Student: Which surface of the target does this nanobody cover?

Tutor: It covers a largely helical face of a Bacillus acyl carrier protein, where hydrophobic side chains lie among charged ones, along with a neighbouring acidic loop. All structures and outcomes here are computed predictions, and none is confirmed by experiment.

Student: The target sequence is: MEDSLSKAVLDIISSFDGVNIGSEQVDFNKQLINYGVDSITFIKIIVKIENEFKIEIDDSVLNQNSLSTIQNIVKYLKNNVHEGRI

The starting nanobody, numbered sequentially rather than by an antibody scheme, is: QVQLVESGGGLVQAGGSLRLSCAASGFTRRPDAMGWYRQAPGKEREFVAAIRTRKGSTYYADSVKGRFTISRDNAKNTVYLQMNSLKPEDTAVYYCAVIGLDLSDGNKFKDYWGQGTQVTVSS

Computed backbone of the complex, before any changes:
Amino acid sequence: MEDSLSKAVLDIISSFDGVNIGSEQVDFNKQLINYGVDSITFIKIIVKIENEFKIEIDDSVLNQNSLSTIQNIVKYLKNNVHEGRI
Amino acid sequence: QVQLVESGGGLVQAGGSLRLSCAASGFTRRPDAMGWYRQAPGKEREFVAAIRTRKGSTYYADSVKGRFTISRDNAKNTVYLQMNSLKPEDTAVYYCAVIGLDLSDGNKFKDYWGQGTQVTVSS
Repeated sequence: MEDSLSKAVLDIISSFDGVNIGSEQVDFNKQLINYGVDSITFIKIIVKIENEFKIEIDDSVLNQNSLSTIQNIVKYLKNNVHEGRI
Repeated sequence: QVQLVESGGGLVQAGGSLRLSCAASGFTRRPDAMGWYRQAPGKEREFVAAIRTRKGSTYYADSVKGRFTISRDNAKNTVYLQMNSLKPEDTAVYYCAVIGLDLSDGNKFKDYWGQGTQVTVSS
């Protein structure tokens, strides 16, 4: 993973109330719901990512299984965001 | 300025149906999502349903899946909550909510809430 991309994703996710990632080593494969990400928080995370990275995430990807972990989000961004901002 | 107007609440017998409406106006850009929360007396406000305004993806609390359906009329910036098979535990004030980034305020989320509409389900 890119350290800077992973850090940006972590910063976005951890910025929301009720999300509890902790300060210890982060498990990028743990389900976001287990960090306290409910459906509204997930929508906010996706919207924030779309705005920060200047992308549109398609509905087929937005099912919670496809972007349900930090690693899945980072991998998606690596594959779908063009050079320039990231 | 953003205004949210809920309608469609009322008294209904268990097993009945209601349809809530929420019209949103006055926003400078389309909200990113619209949805519903509810609050019963003495309980915390809980999520019910939401819909992404551009993509139409829907999200539901487990307690209402299969009974409630959220939909949107894009032309009117209105969302609907069709509530079927109502139970006494669905009794609450239902609040419409709009979720949107405020690009002029550090890209922070602004959540707007309506005044709520009472839904009462009698046994």

What does Lys55Trp/Ile99Glu/Asp111Phe do to this binder?

Tutor: In the parent, meaning the best design so far, binder Lys55 in CDR2 rests against target Glu56. In CDR3, Ile99 touches target Ile40 and Lys44, and Asp111 forms a salt bridge with that lysine. The substitutions are predicted to destabilize the complex greatly. No reliable pose emerges, so contacts cannot explain why.

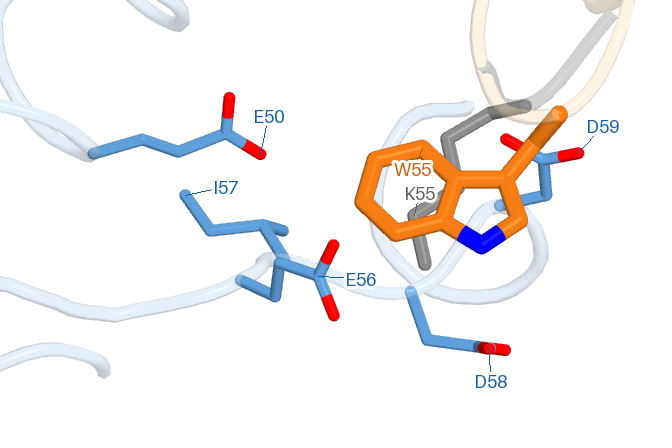
Lys55Trp is overlaid on the parent's pose near target Glu56 and Asp58, with the old side chain gray, the new one orange and target residues blue. Only one of the repeated predictions is pictured each time, with dashes for its possible hydrogen bonds; the text counts only contacts that most of the models share.

Student: What about Arg29Phe/Arg52Ile/Lys55Arg/Leu101Tyr?

Tutor: Binder Arg29 in CDR1 has no steady partner, while Arg52 pairs with target Glu50, Lys55 meets Glu56, and Leu101 touches Val47 and Asn51. The modelled interaction is essentially unchanged, so the parent stays. Ile52 now touches target Val47 and Arg55 pairs with target Asp59, but Tyr101 loses steady contact. Gains and losses may cancel.

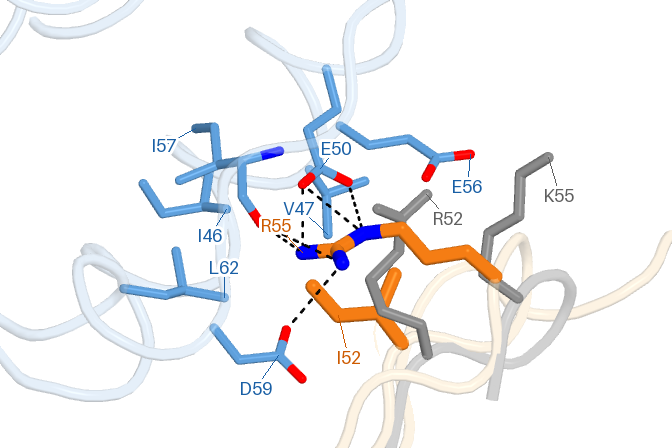
Lys55Arg and Arg52Ile appear near target Val47, Glu50 and Asp59, with the parent overlaid on the new pose.

Student: And Lys55Gln/Gly106Asp/Phe109Tyr/Asp111Trp?

Tutor: Binder Phe109 in CDR3 sits among target Phe16, Lys44, Val47 and Lys48. Gly106 grazes target Lys48, while Lys55 and Asp111 meet target Glu56 and Lys44. The modelled interaction gets weaker, with no dependable pose to interpret.

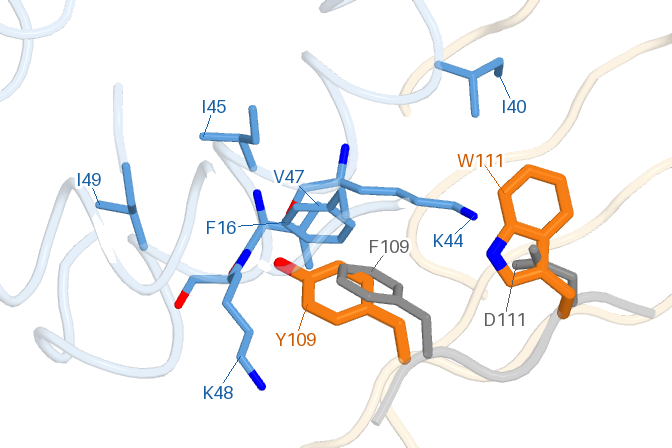
Phe109Tyr and Asp111Trp are overlaid on the parent's pose near target Phe16, Ile40 and Lys44.

Student: How does Arg52Tyr/Lys55Arg/Leu103Ile/Ser104Tyr fare?

Tutor: Binder Arg52 and Lys55 face target Glu50 and Glu56, Leu103 brushes target Asn51, and Ser104 has no steady partner. This design is predicted to destabilize the complex, and its new contacts are uncertain.

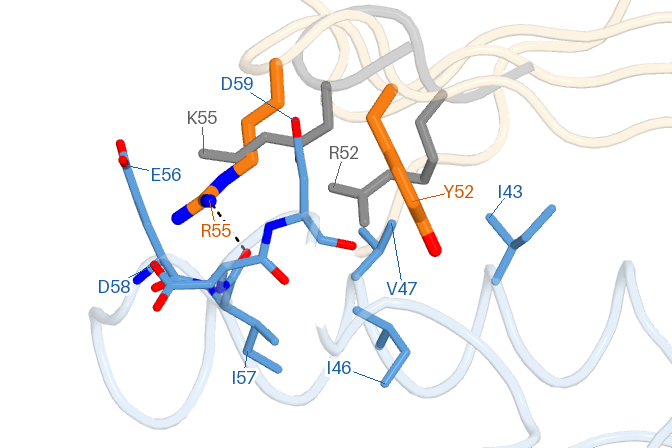
Lys55Arg and Arg52Tyr are shown with target Val47, Glu56 and Asp59.

Student: What happens with Arg52Tyr/Ser57Asn/Tyr59Asn?

Tutor: All three lie in CDR2, where Arg52 pairs with target Glu50, Ser57 hydrogen-bonds to target Asp59, and Tyr59 leans on target Ile43. The modelled interaction weakens. The pose is unresolved, and no single substitution can be blamed.

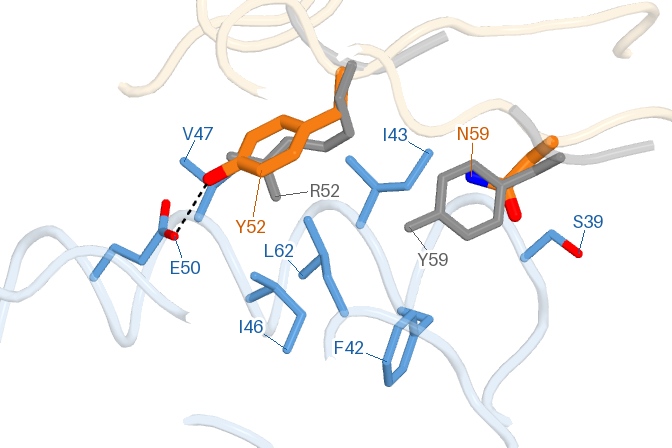
Arg52Tyr and Tyr59Asn are shown with target Phe42, Ile43 and Glu50.

Student: And Arg52Met/Lys55Asn/Ile99Trp/Phe109Gln?

Tutor: These replace the binder's contacts with target Glu50 and Glu56, plus two hydrophobic residues flanking target Lys44. They are predicted to destabilize the complex, again without a trustworthy pose to explain it.

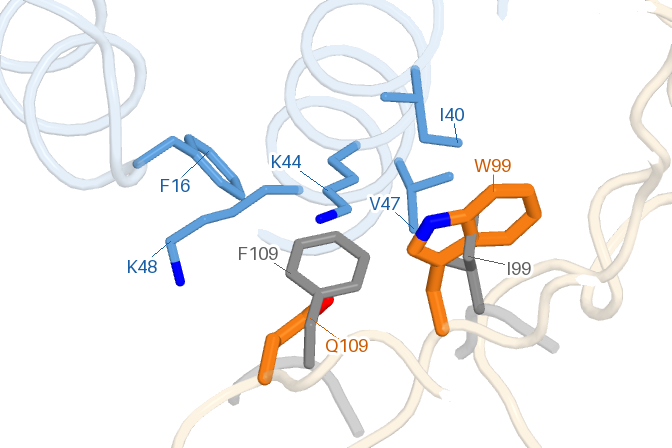
Phe109Gln and Ile99Trp are shown with target Phe16, Ile40 and Lys44.

Student: What does Arg54Ser/Gly100Leu/Gly106Asn do?

Tutor: Binder Arg54 forms a salt bridge with target Glu56, Gly100 has no steady contact, and Gly106 skims target Lys48. The modelled interaction gets stronger, and this design becomes the parent. The new side chains hardly engage the target, though binder Tyr59 gains contact with target Phe42 and Asn107 loses a backbone hydrogen bond to target Lys48. Replacing glycines might stiffen CDR3, but the contacts offer no clear explanation.

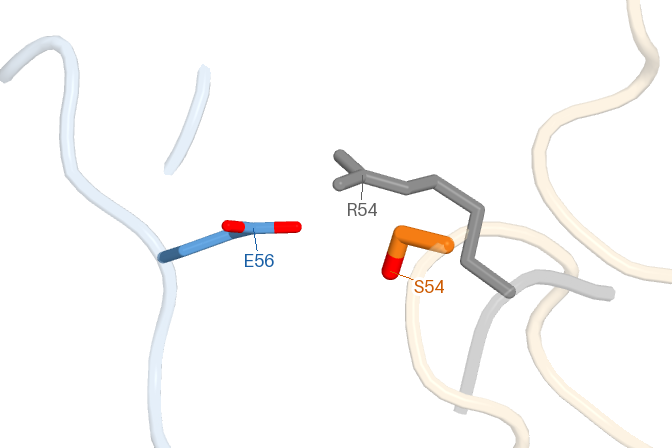
Arg54Ser is shown with target Glu56.

Student: What about Ala33Pro/Ala50Pro/Leu101Tyr/Asp111Val?

Tutor: Both binder alanines lightly touch target Ile43, Leu101 meets target Val47 and Asn51, and Asp111 pairs with target Lys44. The modelled interaction gets much weaker, leaving no reliable pose. The prolines may distort the binder's backbone, though their effect is not isolated.

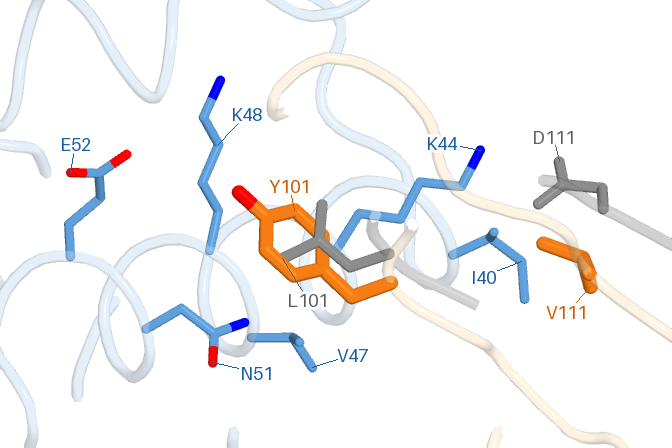
Leu101Tyr and Asp111Val are shown with target Lys44, Val47 and Asn51.

Student: And Ser57Asn/Leu103Asn/Phe109Ile/Asp111Phe?

Tutor: The old residues meet target Asp59, Asn51 faintly, the Phe16 patch and Lys44, respectively. The combination is predicted to destabilize the complex. Binder Asn57 keeps the hydrogen bond and Asn103 stays peripheral, but Ile109 misses target Lys48, and Phe111 trades the salt bridge for packing against target Ile40 and Lys44. Either loss could matter.

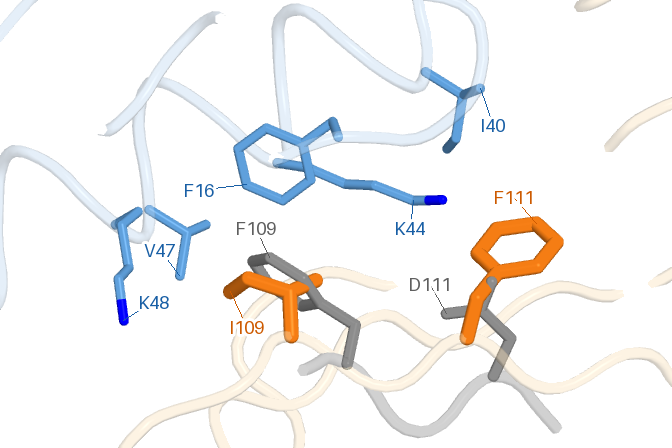
Phe109Ile and Asp111Phe are shown with target Ile40, Lys44 and Lys48.

Student: How about Asp32Trp/Ile99Glu/Asn107Glu/Phe109Met?

Tutor: Binder Asp32 in CDR1 touches target Val47, Asn107 grazes target Lys48, and Ile99 and Phe109 flank target Lys44. The modelled interaction weakens sharply, and no pose is certain enough to show why.

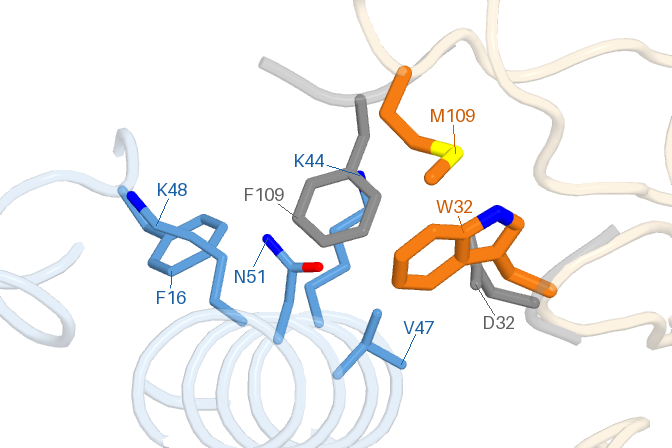
Phe109Met and Asp32Trp are overlaid on the parent's pose near target Phe16, Val47 and Asn51.

Student: What does Phe109Tyr do alone?

Tutor: It adds a hydroxyl to the ring lying among target Phe16, Lys44, Val47 and Lys48, and is predicted to destabilize the complex. Tyr109 keeps those contacts and hydrogen-bonds to the backbone of both lysines, while binder Leu101 loses target Val47. The new bonds probably fail to repay the cost of burying a polar group.

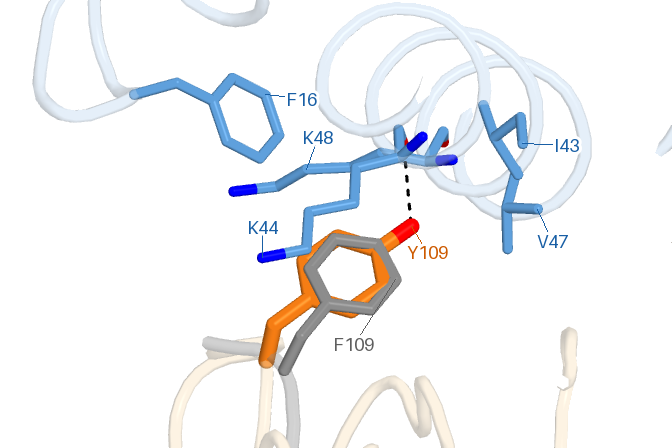
Phe109Tyr is shown with target Phe16, Lys44, Val47 and Lys48.

Student: And Ile99Glu alone?

Tutor: Binder Ile99 lies against target Ile40 and Lys44. With glutamate, the modelled interaction gets weaker, although both contacts persist and a salt bridge to Lys44 forms. Stripping water from a charge beside Ile40 likely costs more than the pairing returns.

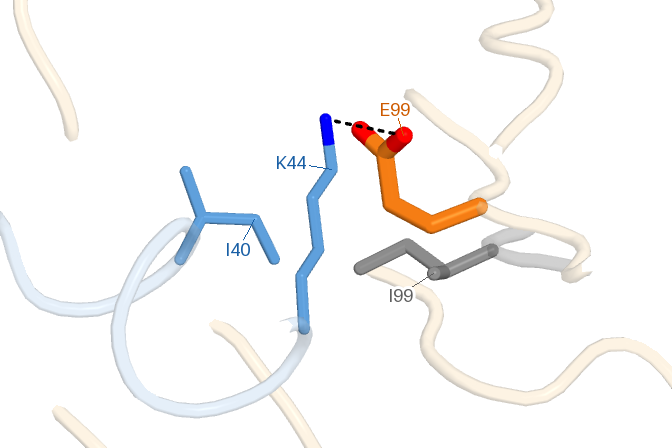
Ile99Glu is shown with target Ile40 and Lys44.

Student: What about Arg52Phe?

Tutor: In this parent, Arg52 pairs with target Glu50 and touches target Leu62. The substitution is predicted to stabilize the complex greatly and is carried forward. Phe52 nestles among target Ile43, Ile46, Val47 and Leu62, a hydrophobic patch that seems to suit a nonpolar ring better than a charge. The earlier isoleucine, tyrosine and methionine all come with other substitutions, so their own fit remains unclear.

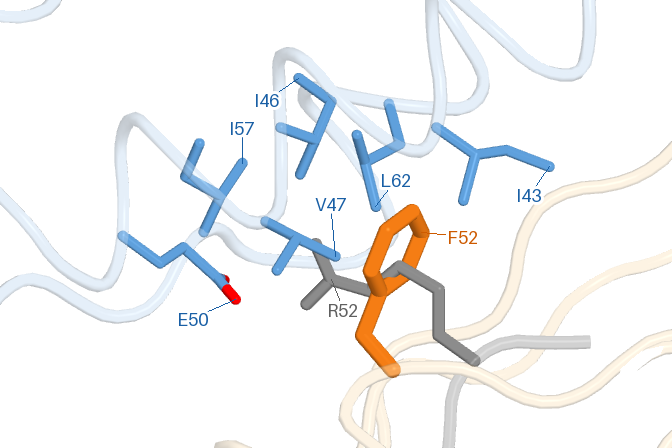
Arg52Phe is shown with target Ile43, Ile46, Val47, Glu50 and Leu62.

Student: How does Arg30Ile/Ala50Asp/Leu101Val/Leu103Pro fare?

Tutor: Binder Arg30 has no steady partner, Ala50 touches target Ile43, Leu101 meets target Val47 and Asn51, and Leu103 brushes that asparagine. The modelled interaction gets stronger, making this the parent. Asp50 still touches Ile43, Val101 makes only faint contact, and Ile30 and Pro103 make no steady contact. Binder Tyr37, Tyr59 and Asp111 gain packing against target Ile40, Ile43 and Lys44, respectively, though Tyr37 loses hydrogen bonds. The benefit may therefore be indirect.

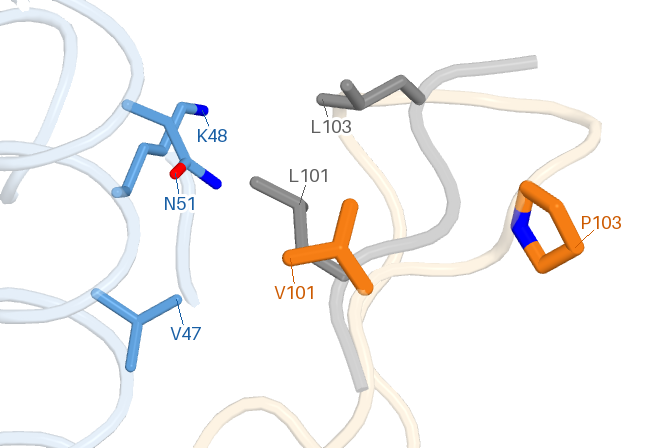
Leu101Val and Leu103Pro are shown with target Val47, Lys48 and Asn51.

Student: And Phe52Arg/Ser54Arg/Lys55Arg?

Tutor: Binder Phe52 covers the hydrophobic patch, Ser54 now hydrogen-bonds to target Glu50, and Lys55 pairs with target Asp58. Replacing them is predicted to destabilize the complex severely. Arg52 and Arg55 form salt bridges with target Glu50 and Glu56, while Arg54 scarcely engages. Losing the ring's packing is probably a major cause.

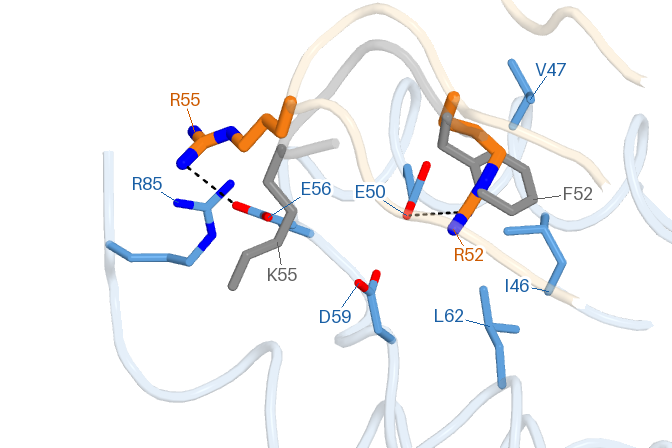
Phe52Arg and Lys55Arg are shown with target Val47, Glu50, Glu56 and Arg85.

Student: What about Ile30Arg/Phe52Arg/Ser54Arg/Lys55Arg?

Tutor: This changes the same CDR2 residues plus Ile30, which has no steady partner. The modelled interaction again gets much weaker than the parent's. The same salt bridges form, and apparently still cannot replace the hydrophobic packing.

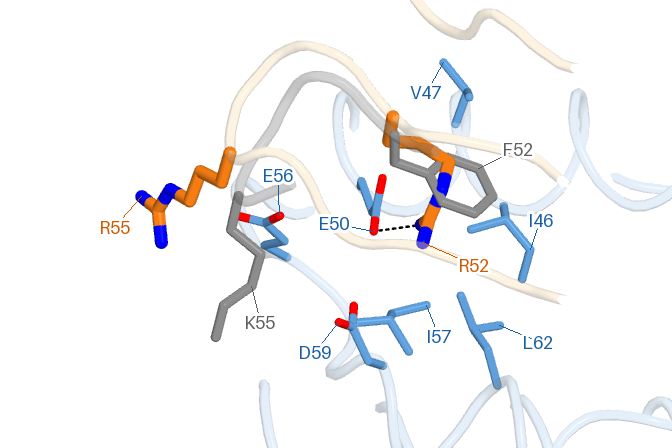
Phe52Arg and Lys55Arg are shown with target Val47, Glu50, Glu56 and Leu62.

Student: What does Thr58Tyr do?

Tutor: Binder Thr58 in CDR2 hydrogen-bonds to target Asp59 and, through its backbone, to target Asn63. Tyrosine is predicted to destabilize the complex greatly. It only grazes Asn63, and binder Asp32, Ser54 and Lys55 lose their links to target Val47, Glu50 and Asp58. The bulky ring may shift how the binder sits.

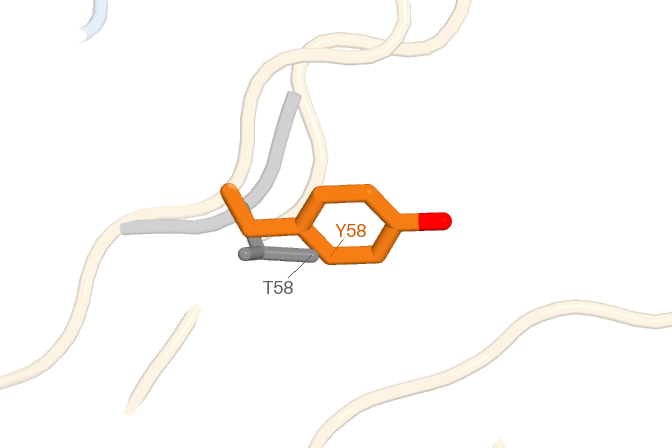
Thr58Tyr is shown with the parent overlaid on the new pose and no target residue near enough to draw.

Student: And Phe109Glu?

Tutor: The parent's ring still lies among target Phe16, Lys44, Val47 and Lys48. The modelled interaction weakens. Glu109 only skims Lys44, while binder Val101 takes up contact with the patch. Despite its lysines, this site seems to prefer a nonpolar partner.

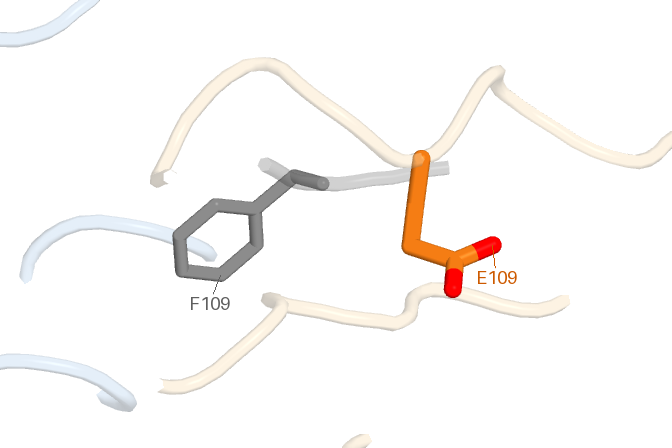
Phe109Glu is shown with the parent overlaid on the new pose and no target residue in drawing range.

Student: How about Lys55His?

Tutor: Binder Lys55 touches target Glu56 and pairs with target Asp58. The modelled interaction stays about the same, and the parent is kept. His55 loses the salt bridge but hydrogen-bonds to target Glu50 and the Ile57 backbone, while binder Ser54 loses its bond to Glu50. The exchange appears roughly even.

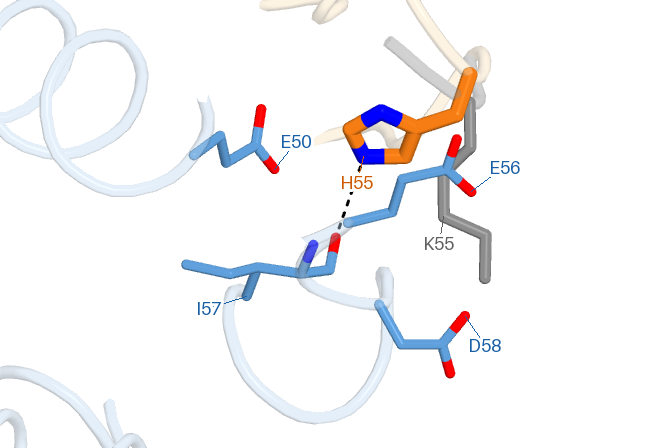
Lys55His is shown with target Glu50, Glu56, Ile57 and Asp58.

Student: Which design comes out best overall?

Tutor: It carries Arg30Ile/Ala50Asp/Arg52Phe/Arg54Ser/Gly100Leu/Leu101Val/Leu103Pro/Gly106Asn, and its modelled interaction is much stronger than at the start, with a confidently predicted interface. Its sequence is: QVQLVESGGGLVQAGGSLRLSCAASGFTRIPDAMGWYRQAPGKEREFVADIFTSKGSTYYADSVKGRFTISRDNAKNTVYLQMNSLKPEDTAVYYCAVILVDPSDNNKFKDYWGQGTQVTVSS

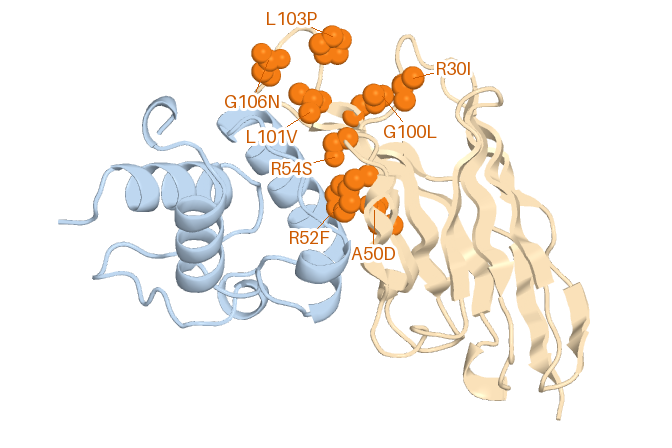
The final complex shows the target in pale blue and the binder in pale orange, with substituted side chains as orange spheres.

Student: So what does this target want from a binder?

Tutor: The predictions favor a nonpolar centre: binder Phe52 against target Ile43, Ile46, Val47 and Leu62, Phe109 against target Phe16, Lys44, Val47 and Lys48, and Ile99 beside target Ile40. Around it, they favor small, hydrogen-bonding Thr58 facing target Asp59 and Asn63. Binder Asp111 may be worth keeping opposite target Lys44, though it is never changed alone, while position 55 accepts lysine or histidine. They disfavor charges at binder positions 52, 99 and 109, a hydroxyl on the ring at 109, and a bulky ring at 58. On this surface, an extra salt bridge or hydrogen bond appears to be a poor trade for a nonpolar fit.